# Fitting a minibinder to a PUA-like domain

The binder covers a patch of helices, strands and loops on the target, the rRNA small subunit methyltransferase F RNA-binding PUA-like domain-containing protein. The surface mixes tyrosines, leucines and valines with a few charged side chains. All structures and outcomes here come from a prediction model, and real binding may differ.

Target sequence: MRAFILKYLRDRFSIQKKIFSNYSFIIKGEKIWIVYKDVLEKNLDGLNIESVGLLFGRYFKRQERFKPTTNALQIFGRYATKNIVELNEKEKDMYIKGYDLEKKLNLEEGYVIIKFKNDILGCGLYRNGKIKNQIPKARKIF

Starting binder, 82 residues: DKEIEERYEVVLKIFRILSEAFEKGEDDVDKLIELAKEKIEESKSLRRVIKTLEKMKKKGFTAQQVIQALDMRKLSLRARLN

This is the structural model for those sequences.
Amino acid sequence: MRAFILKYLRDRFSIQKKIFSNYSFIIKGEKIWIVYKDVLEKNLDGLNIESVGLLFGRYFKRQERFKPTTNALQIFGRYATKNIVELNEKEKDMYIKGYDLEKKLNLEEGYVIIKFKNDILGCGLYRNGKIKNQIPKARKIF
Amino acid sequence: DKEIEERYEVVLKIFRILSEAFEKGEDDVDKLIELAKEKIEESKSLRRVIKTLEKMKKKGFTAQQVIQALDMRKLSLRARLN
């Protein structure tokens, strides 16, 4: 799983694997957590995984697809140099409210990093001239 | 979000205080926890983090491991502010 995740991040976003040298990935069902590898030397029973790690992504076995979380992209996406979509202010306002965007781009279909100025807003899914919003509902302001 | 901002600021302060003390040679988790209590204004957010640090201490986490866990919690809260 580690080799697959790192290859995907390198191929899709040009994020170098050296960025992850001090981290390990923990697979729990479809969920993939990132943790400092030194912390894994301890018994974590009784600790909330969110106290020691970050939900990094999900692996959908049927589709053989890895999807990074918005949090993962906000933390590690600054090392990306590929498949980044810059939004203008109007597009940013629509995106943070949960709307999809109509936007033709010259890039391969798949997950993209959504950026406004210096801020990574999260993940989008680019397909056929559209960016589907991937911000988790729990992150939206109600 | 005001609550998330307060939690982030507390965790950031704890992370900085503990990291600085560790770099100066303090590796006793008990002393690091007491330093955080001494240097940071009492709050619900502080009590929440201290409770987690006490659990880590009971499980034998080293000072480095405690600081690494705080780094992850800090990063998670920072990401929620963007």

The binder meets this patch with its third and fourth helices and the loop between them. Each variant makes substitutions in the template, the best binder so far, and is compared with it.

## What do S76H and R80T do?

Predicted affinity falls sharply. Both helix 4 positions originally only graze the target. His76 now packs against the target's Trp33, Glu50 and Leu54, but the pose shifts and binder Gln65 leaves target Val39. The larger ring may fit only by displacing the helix.

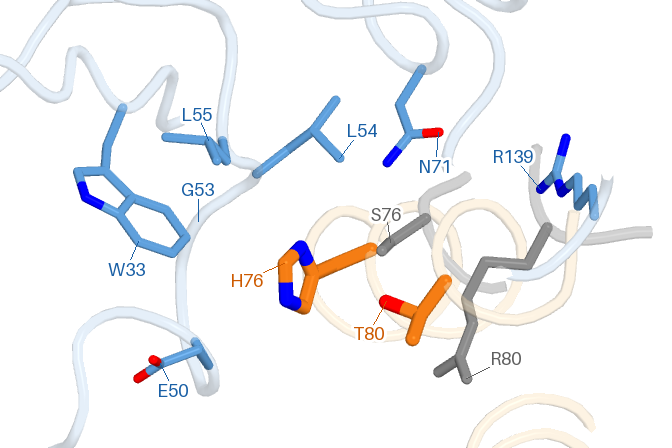
S76H and R80T near target Trp33, Glu50, Leu54 and Asn71, with old side chains gray, new ones orange and target residues blue. Here and below, any dashes link polar atoms that lie close in one sampled model; the text follows the consensus of the predictions, so the two can differ.

## How do T52Q and L75Q fare?

The variant is a poorer predicted binder. Gln52, in helix 3, settles against target Ser51, which threonine only brushed. Gln75, in helix 4, still lies on target Ile75, but its polar amide probably suits that hydrocarbon less well than leucine does.

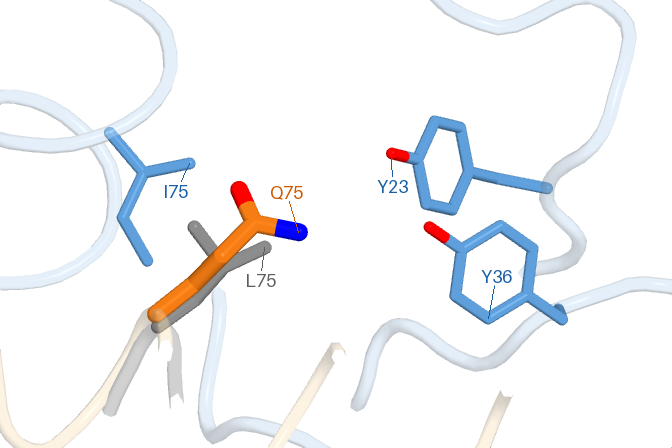
L75Q beside target Tyr23, Tyr36 and Ile75.

## What follows from F61Y and R80Q?

The pair is predicted to be damaging. Binder Phe61, in the loop, nestles among target Val39, Lys42, Leu44 and Leu47. Tyrosine hydrogen-bonds to the Val39 backbone but loses Leu44, and binder Gly60 and Gln64 lose their hydrogen bonds. Accommodating the hydroxyl may disturb the loop. Position 80 stays peripheral.

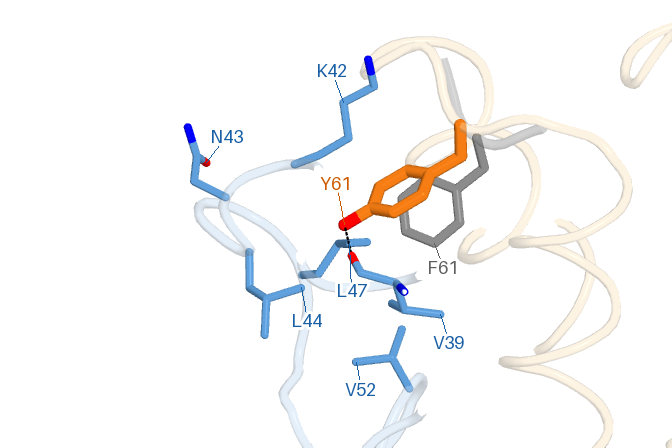
F61Y among target Val39, Lys42, Leu44 and Leu47.

## And K59V with R80Q?

Predicted affinity falls. Binder Lys59, in helix 3, lies along target Leu47 and hydrogen-bonds to the backbone of target Asp45. Valine is short and cannot donate that bond, and here it only skims the surface. Gln80 makes little contact, though it may share the cost.

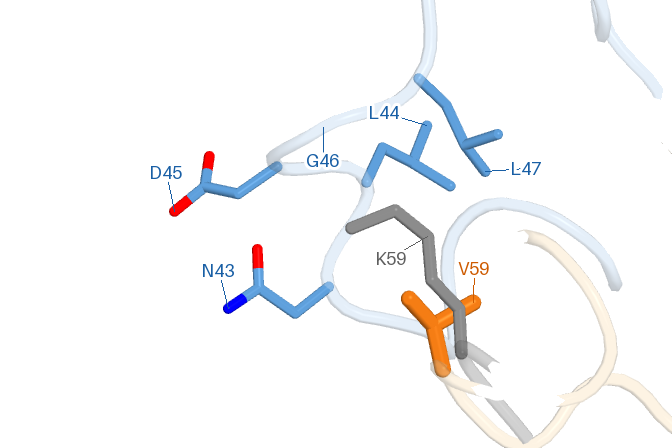
K59V beside target Asn43, Asp45 and Leu47.

## What happens with R73Q and L75F?

This variant is a better predicted binder and becomes the template. In helix 4, Gln73 packs on target Ser51 and hydrogen-bonds to its backbone, where arginine made only glancing contact. Phe75 keeps target Ile75, reaches Leu54 and forms a backbone hydrogen bond to Asn71. Binder Ser76 also bonds to the backbone of target Gly53. Either substitution could be responsible.

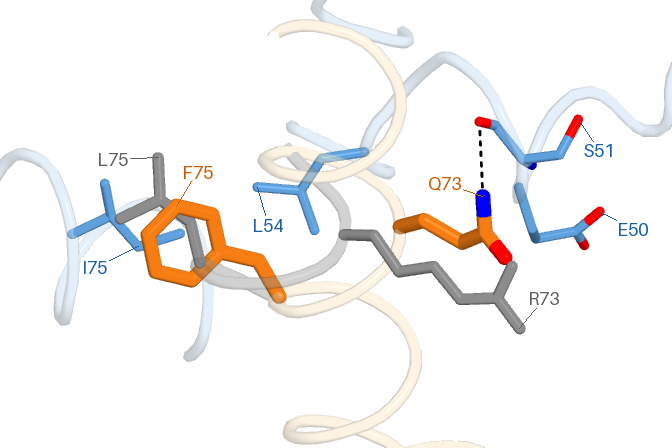
R73Q and L75F with target Glu50, Ser51, Leu54 and Ile75.

## What do K59H, D71W and F75M bring?

They are predicted to be severely damaging, and the model cannot place the binder with confidence. The substitutions remove Lys59's bond to target Asp45, Asp71's hydrogen bond to target Tyr36, and the ring resting on target Leu54 and Ile75. Their separate effects are unknown.

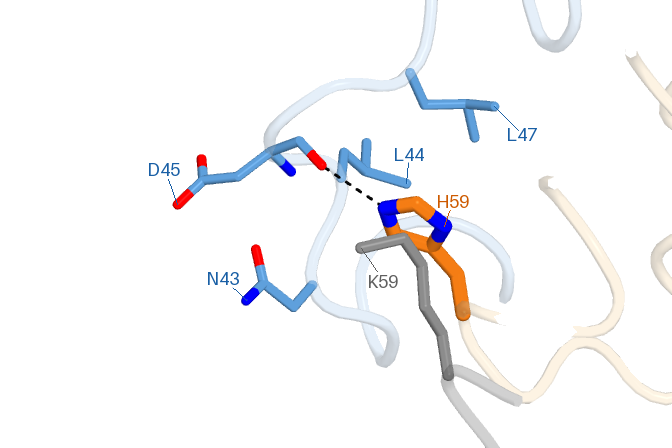
K59H near target Asn43, Asp45 and Leu47.

## How does the binder respond to A69Q and F75W?

Predicted affinity drops steeply, with no reliable pose. Binder Ala69, in helix 4, sits against target Val52, and Phe75 against target Leu54 and Ile75. Both replacements are larger, so crowding is a plausible cause.

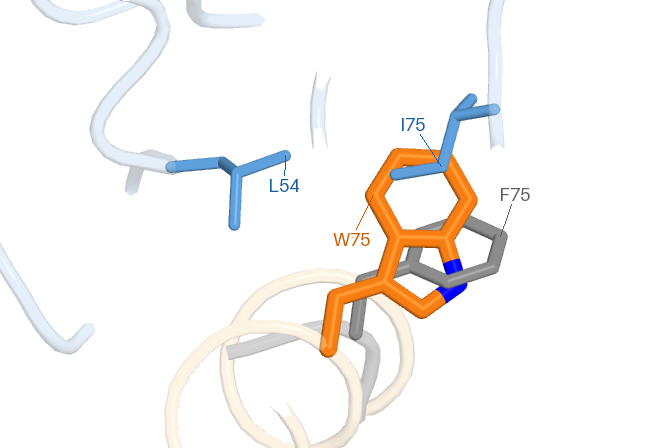
F75W beside target Leu54 and Ile75.

## What comes of F61A and Q73E?

The result is a far poorer predicted binder, in a different pose where neither position holds a steady contact. Alanine lacks the ring that filled the space around target Val39 and Leu47. Glutamate, unlike glutamine, cannot donate a hydrogen bond to the backbone of target Ser51.

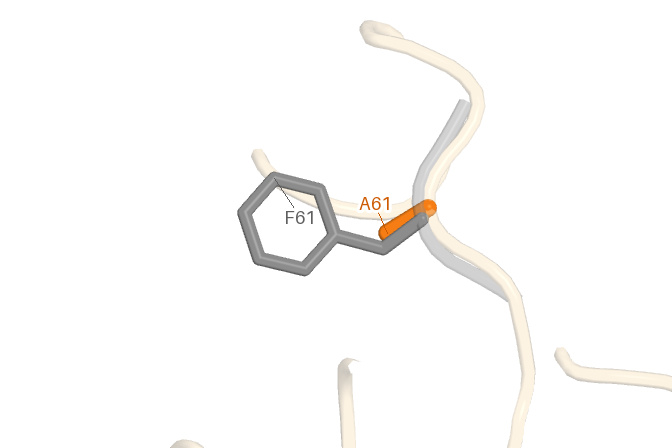
F61A, with the template overlaid on the variant and no target residue close enough to draw.

## Where do A69R and D71G lead?

Predicted affinity falls a long way. The binder docks differently, with Arg69 forming a salt bridge to target Asp119 instead of packing on Val52. Gly71 gives up target Tyr36. Arginine is probably too long for the original site, and glycine may also loosen helix 4.

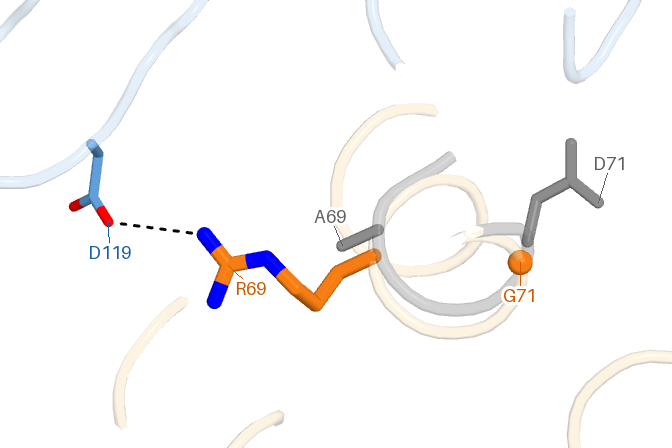
A69R and D71G with target Asp119, the template overlaid on the variant.

## What about M56K, D71M and Q73H?

The trio is predicted to be very damaging and leaves no trustworthy pose. Lysine brings a charge to helix 3 where methionine brushed target Leu47 and Val52. The other substitutions replace the binder's hydrogen-bonding partners for target Tyr36 and Ser51. Any of these could matter.

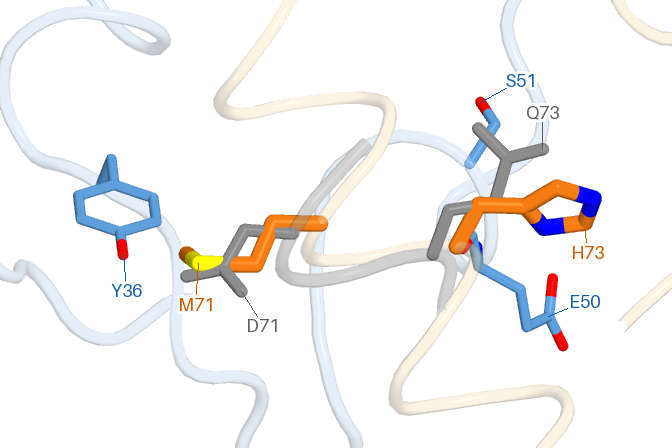
D71M and Q73H near target Tyr36, Glu50 and Ser51, the variant overlaid on the template's pose.

## How do F61W and Q64L compare?

They make a much poorer predicted binder. Trp61 touches the same target residues as phenylalanine, while Leu64, in helix 4, cannot keep glutamine's hydrogen bond to target Asp38. Binder Gln65 also loses target Val39, and binder Phe75 loses target Leu54, suggesting that the larger ring may nudge the whole interface.

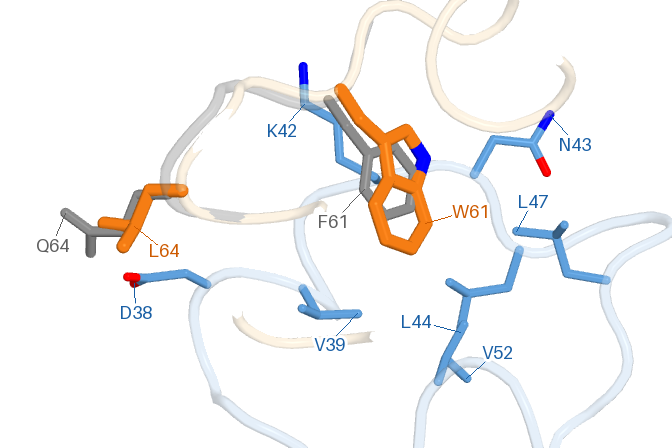
F61W and Q64L with target Asp38, Val39, Lys42 and Leu47.

## What changes with D1N and M56F?

Predicted affinity rises, and this becomes the template. Phe56 packs against target Leu47, Ser51 and Val52, which methionine only grazed, and binder Phe61 now reaches Val52 too. The ring probably fills a gap on this mostly hydrophobic surface. Position 1 makes no steady contact, so M56F is the likelier cause, though it is not tested alone.

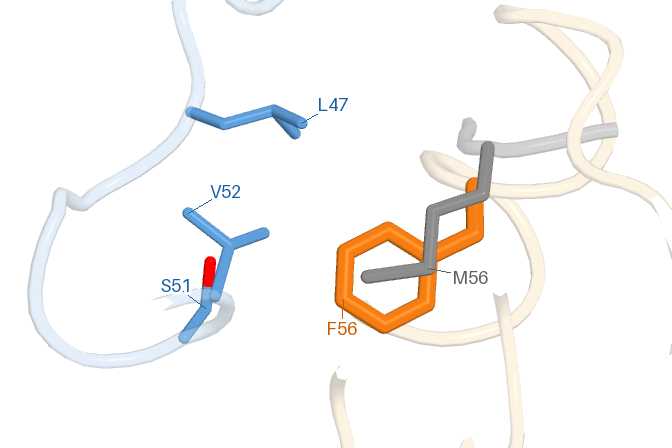
M56F against target Leu47, Ser51 and Val52.

## What is the effect of D71W and M72W?

Predicted affinity falls. Trp72 keeps much of methionine's footprint in the middle of helix 4, adding target Ile34, Leu54 and a hydrogen bond to the Val52 backbone. However, Trp71 trades target Tyr36 for Ile75, and binder Gln64 and Gln68 lose their hydrogen bonds to target Asp38. The extra packing apparently fails to repay those losses.

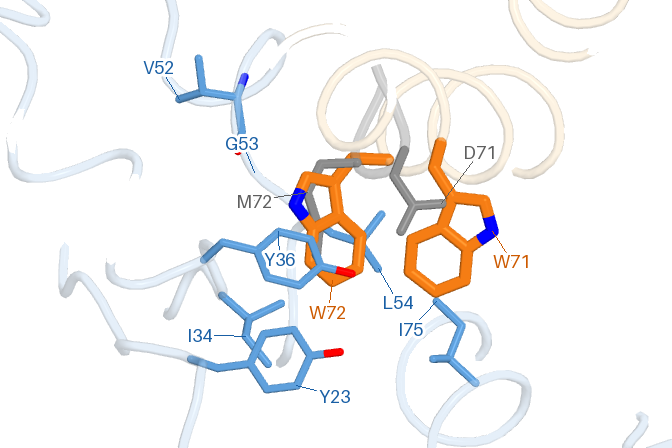
D71W and M72W among target Tyr23, Ile34, Tyr36, Val52 and Ile75.

## How do K59V, F75L and S76L play out?

They are predicted to be tolerated, with about the same affinity, so the template stays. Val59 packs on target Leu47 but lacks the Asp45 bond. Leu75 keeps target Ile75, and Leu76 exchanges serine's bond to target Gly53 for packing on Asn71. Binder Met72 and Ala79 gain contacts, perhaps balancing the losses.

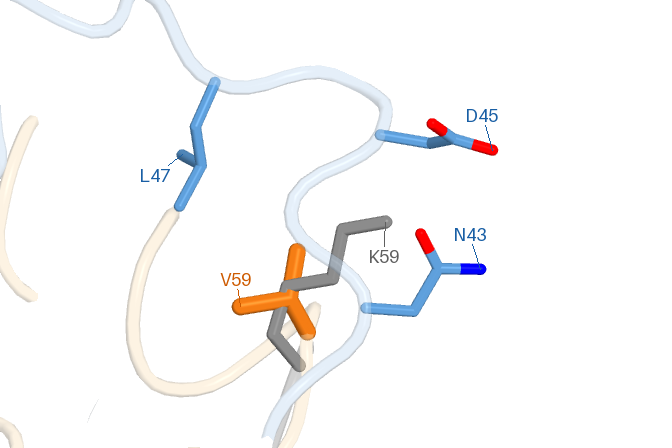
K59V near target Asn43, Asp45 and Leu47.

## What do Q68E and A69I do together?

This is a poorer predicted binder. Gln68, in helix 4, hydrogen-bonds to target Asp38, whereas glutamate puts a like charge beside it. Ile69 adds target Val39 to alanine's Val52 contact, but binder Phe61 loses both valines. Repulsion and crowding may each contribute.

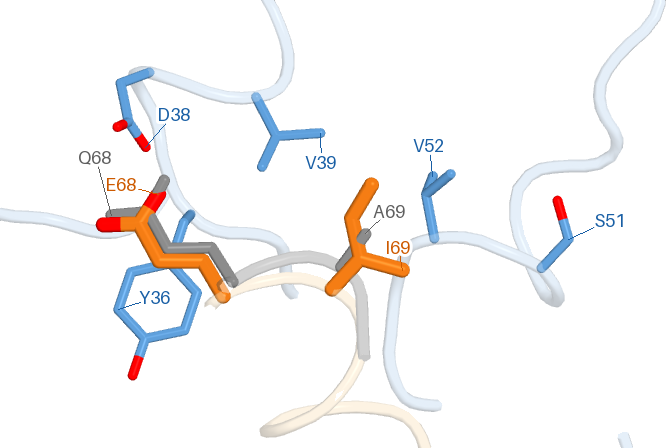
Q68E and A69I with target Tyr36, Asp38, Val39 and Val52.

## How about K55Y and F56Y?

These helix 3 substitutions are predicted to be damaging. Tyr55 rests on target Leu47, as lysine did. Tyr56 hydrogen-bonds to the backbone of target Ser51 but leaves Leu47, and binder Lys59 loses its bond to target Asp45. The hydroxyl may draw the ring away from its hydrophobic seat.

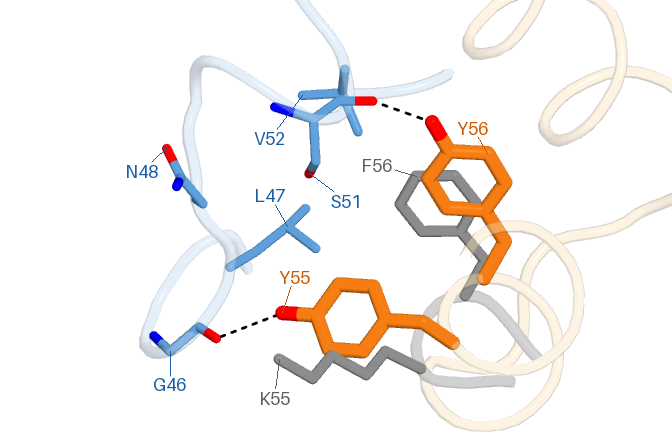
K55Y and F56Y beside target Leu47, Ser51 and Val52.

## What results from Q64K, F75L and S76L?

The combination is predicted to be advantageous and becomes the template. Lys64 turns glutamine's hydrogen bond with target Asp38 into a salt bridge. The leucines again pack on target Ile75 and Asn71, while binder Met72 extends to target Ile34 and Leu54. The same leucines made no net difference alongside K59V, so the gain may come from adding Lys64, keeping Lys59, or both.

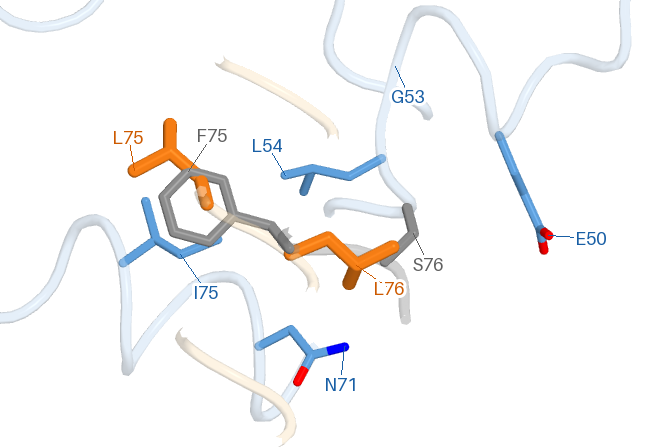
F75L and S76L with target Gly53, Leu54, Asn71 and Ile75.

## What do V11A and E41G change?

Predicted affinity falls. Neither position, one in helix 1 and the other in a loop, has a steady target contact before or after, so contacts do not explain the result. Smaller side chains might weaken the binder's own fold.

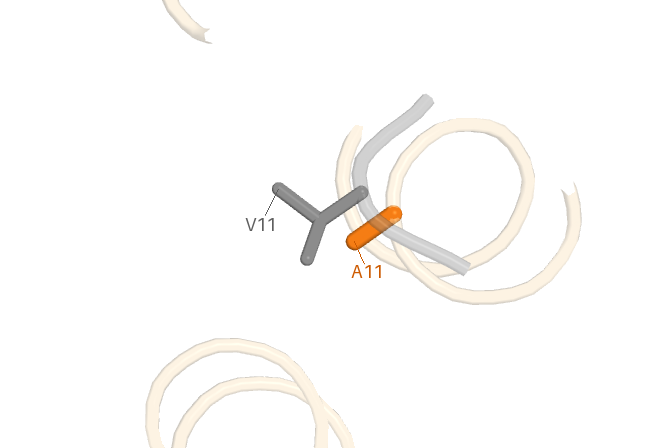
V11A, with no target residue close enough to draw.

## The final design

The best design is the template made with Q64K, F75L and S76L. It is a far better predicted binder than the start, with a confidently modelled interface. It carries D1N, M56F, Q64K, R73Q and S76L, and position 75 is back to leucine.

Final sequence: NKEIEERYEVVLKIFRILSEAFEKGEDDVDKLIELAKEKIEESKSLRRVIKTLEKFKKKGFTAKQVIQALDMQKLLLRARLN

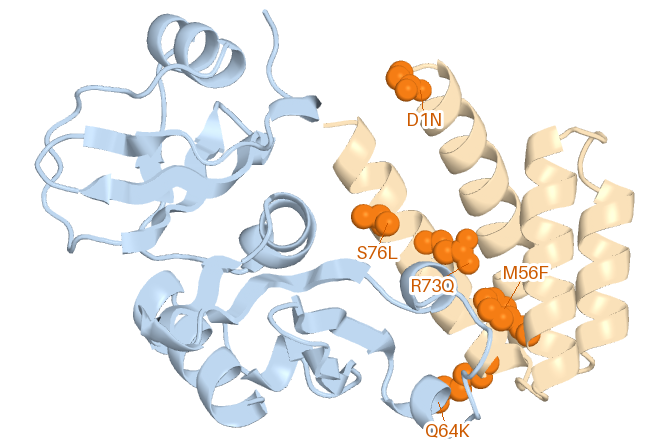
The final complex, with the target pale blue, the binder pale orange and side chains that differ from the start as orange spheres.

## What this target wants

The predictions favor phenylalanine at binder positions 56 and 61, covering the hydrophobic surface around target Val39, Leu47 and Val52. Along helix 4 they favor a small Ala69, a flexible Met72 across target Tyr23, Ile34 and Tyr36, and leucine or phenylalanine at 75 against target Ile75. Leucine at 76 can rest on target Asn71.

Polar contacts surround this core. The preferred arrangement places binder Lys64 and Gln68 on target Asp38, binder Asp71 on target Tyr36, and binder Lys59 and Gln73 on the target backbone at Asp45 and Ser51.

The predictions disfavor variants that put negative charge beside target Asp38, enlarge binder Ala69, replace binder Asp71, or swap either of the phenylalanines at 56 and 61. These changes all come with other substitutions, so the individual preferences are inferences. A new contact, even a salt bridge, tends to count for little when it unsettles those already in place.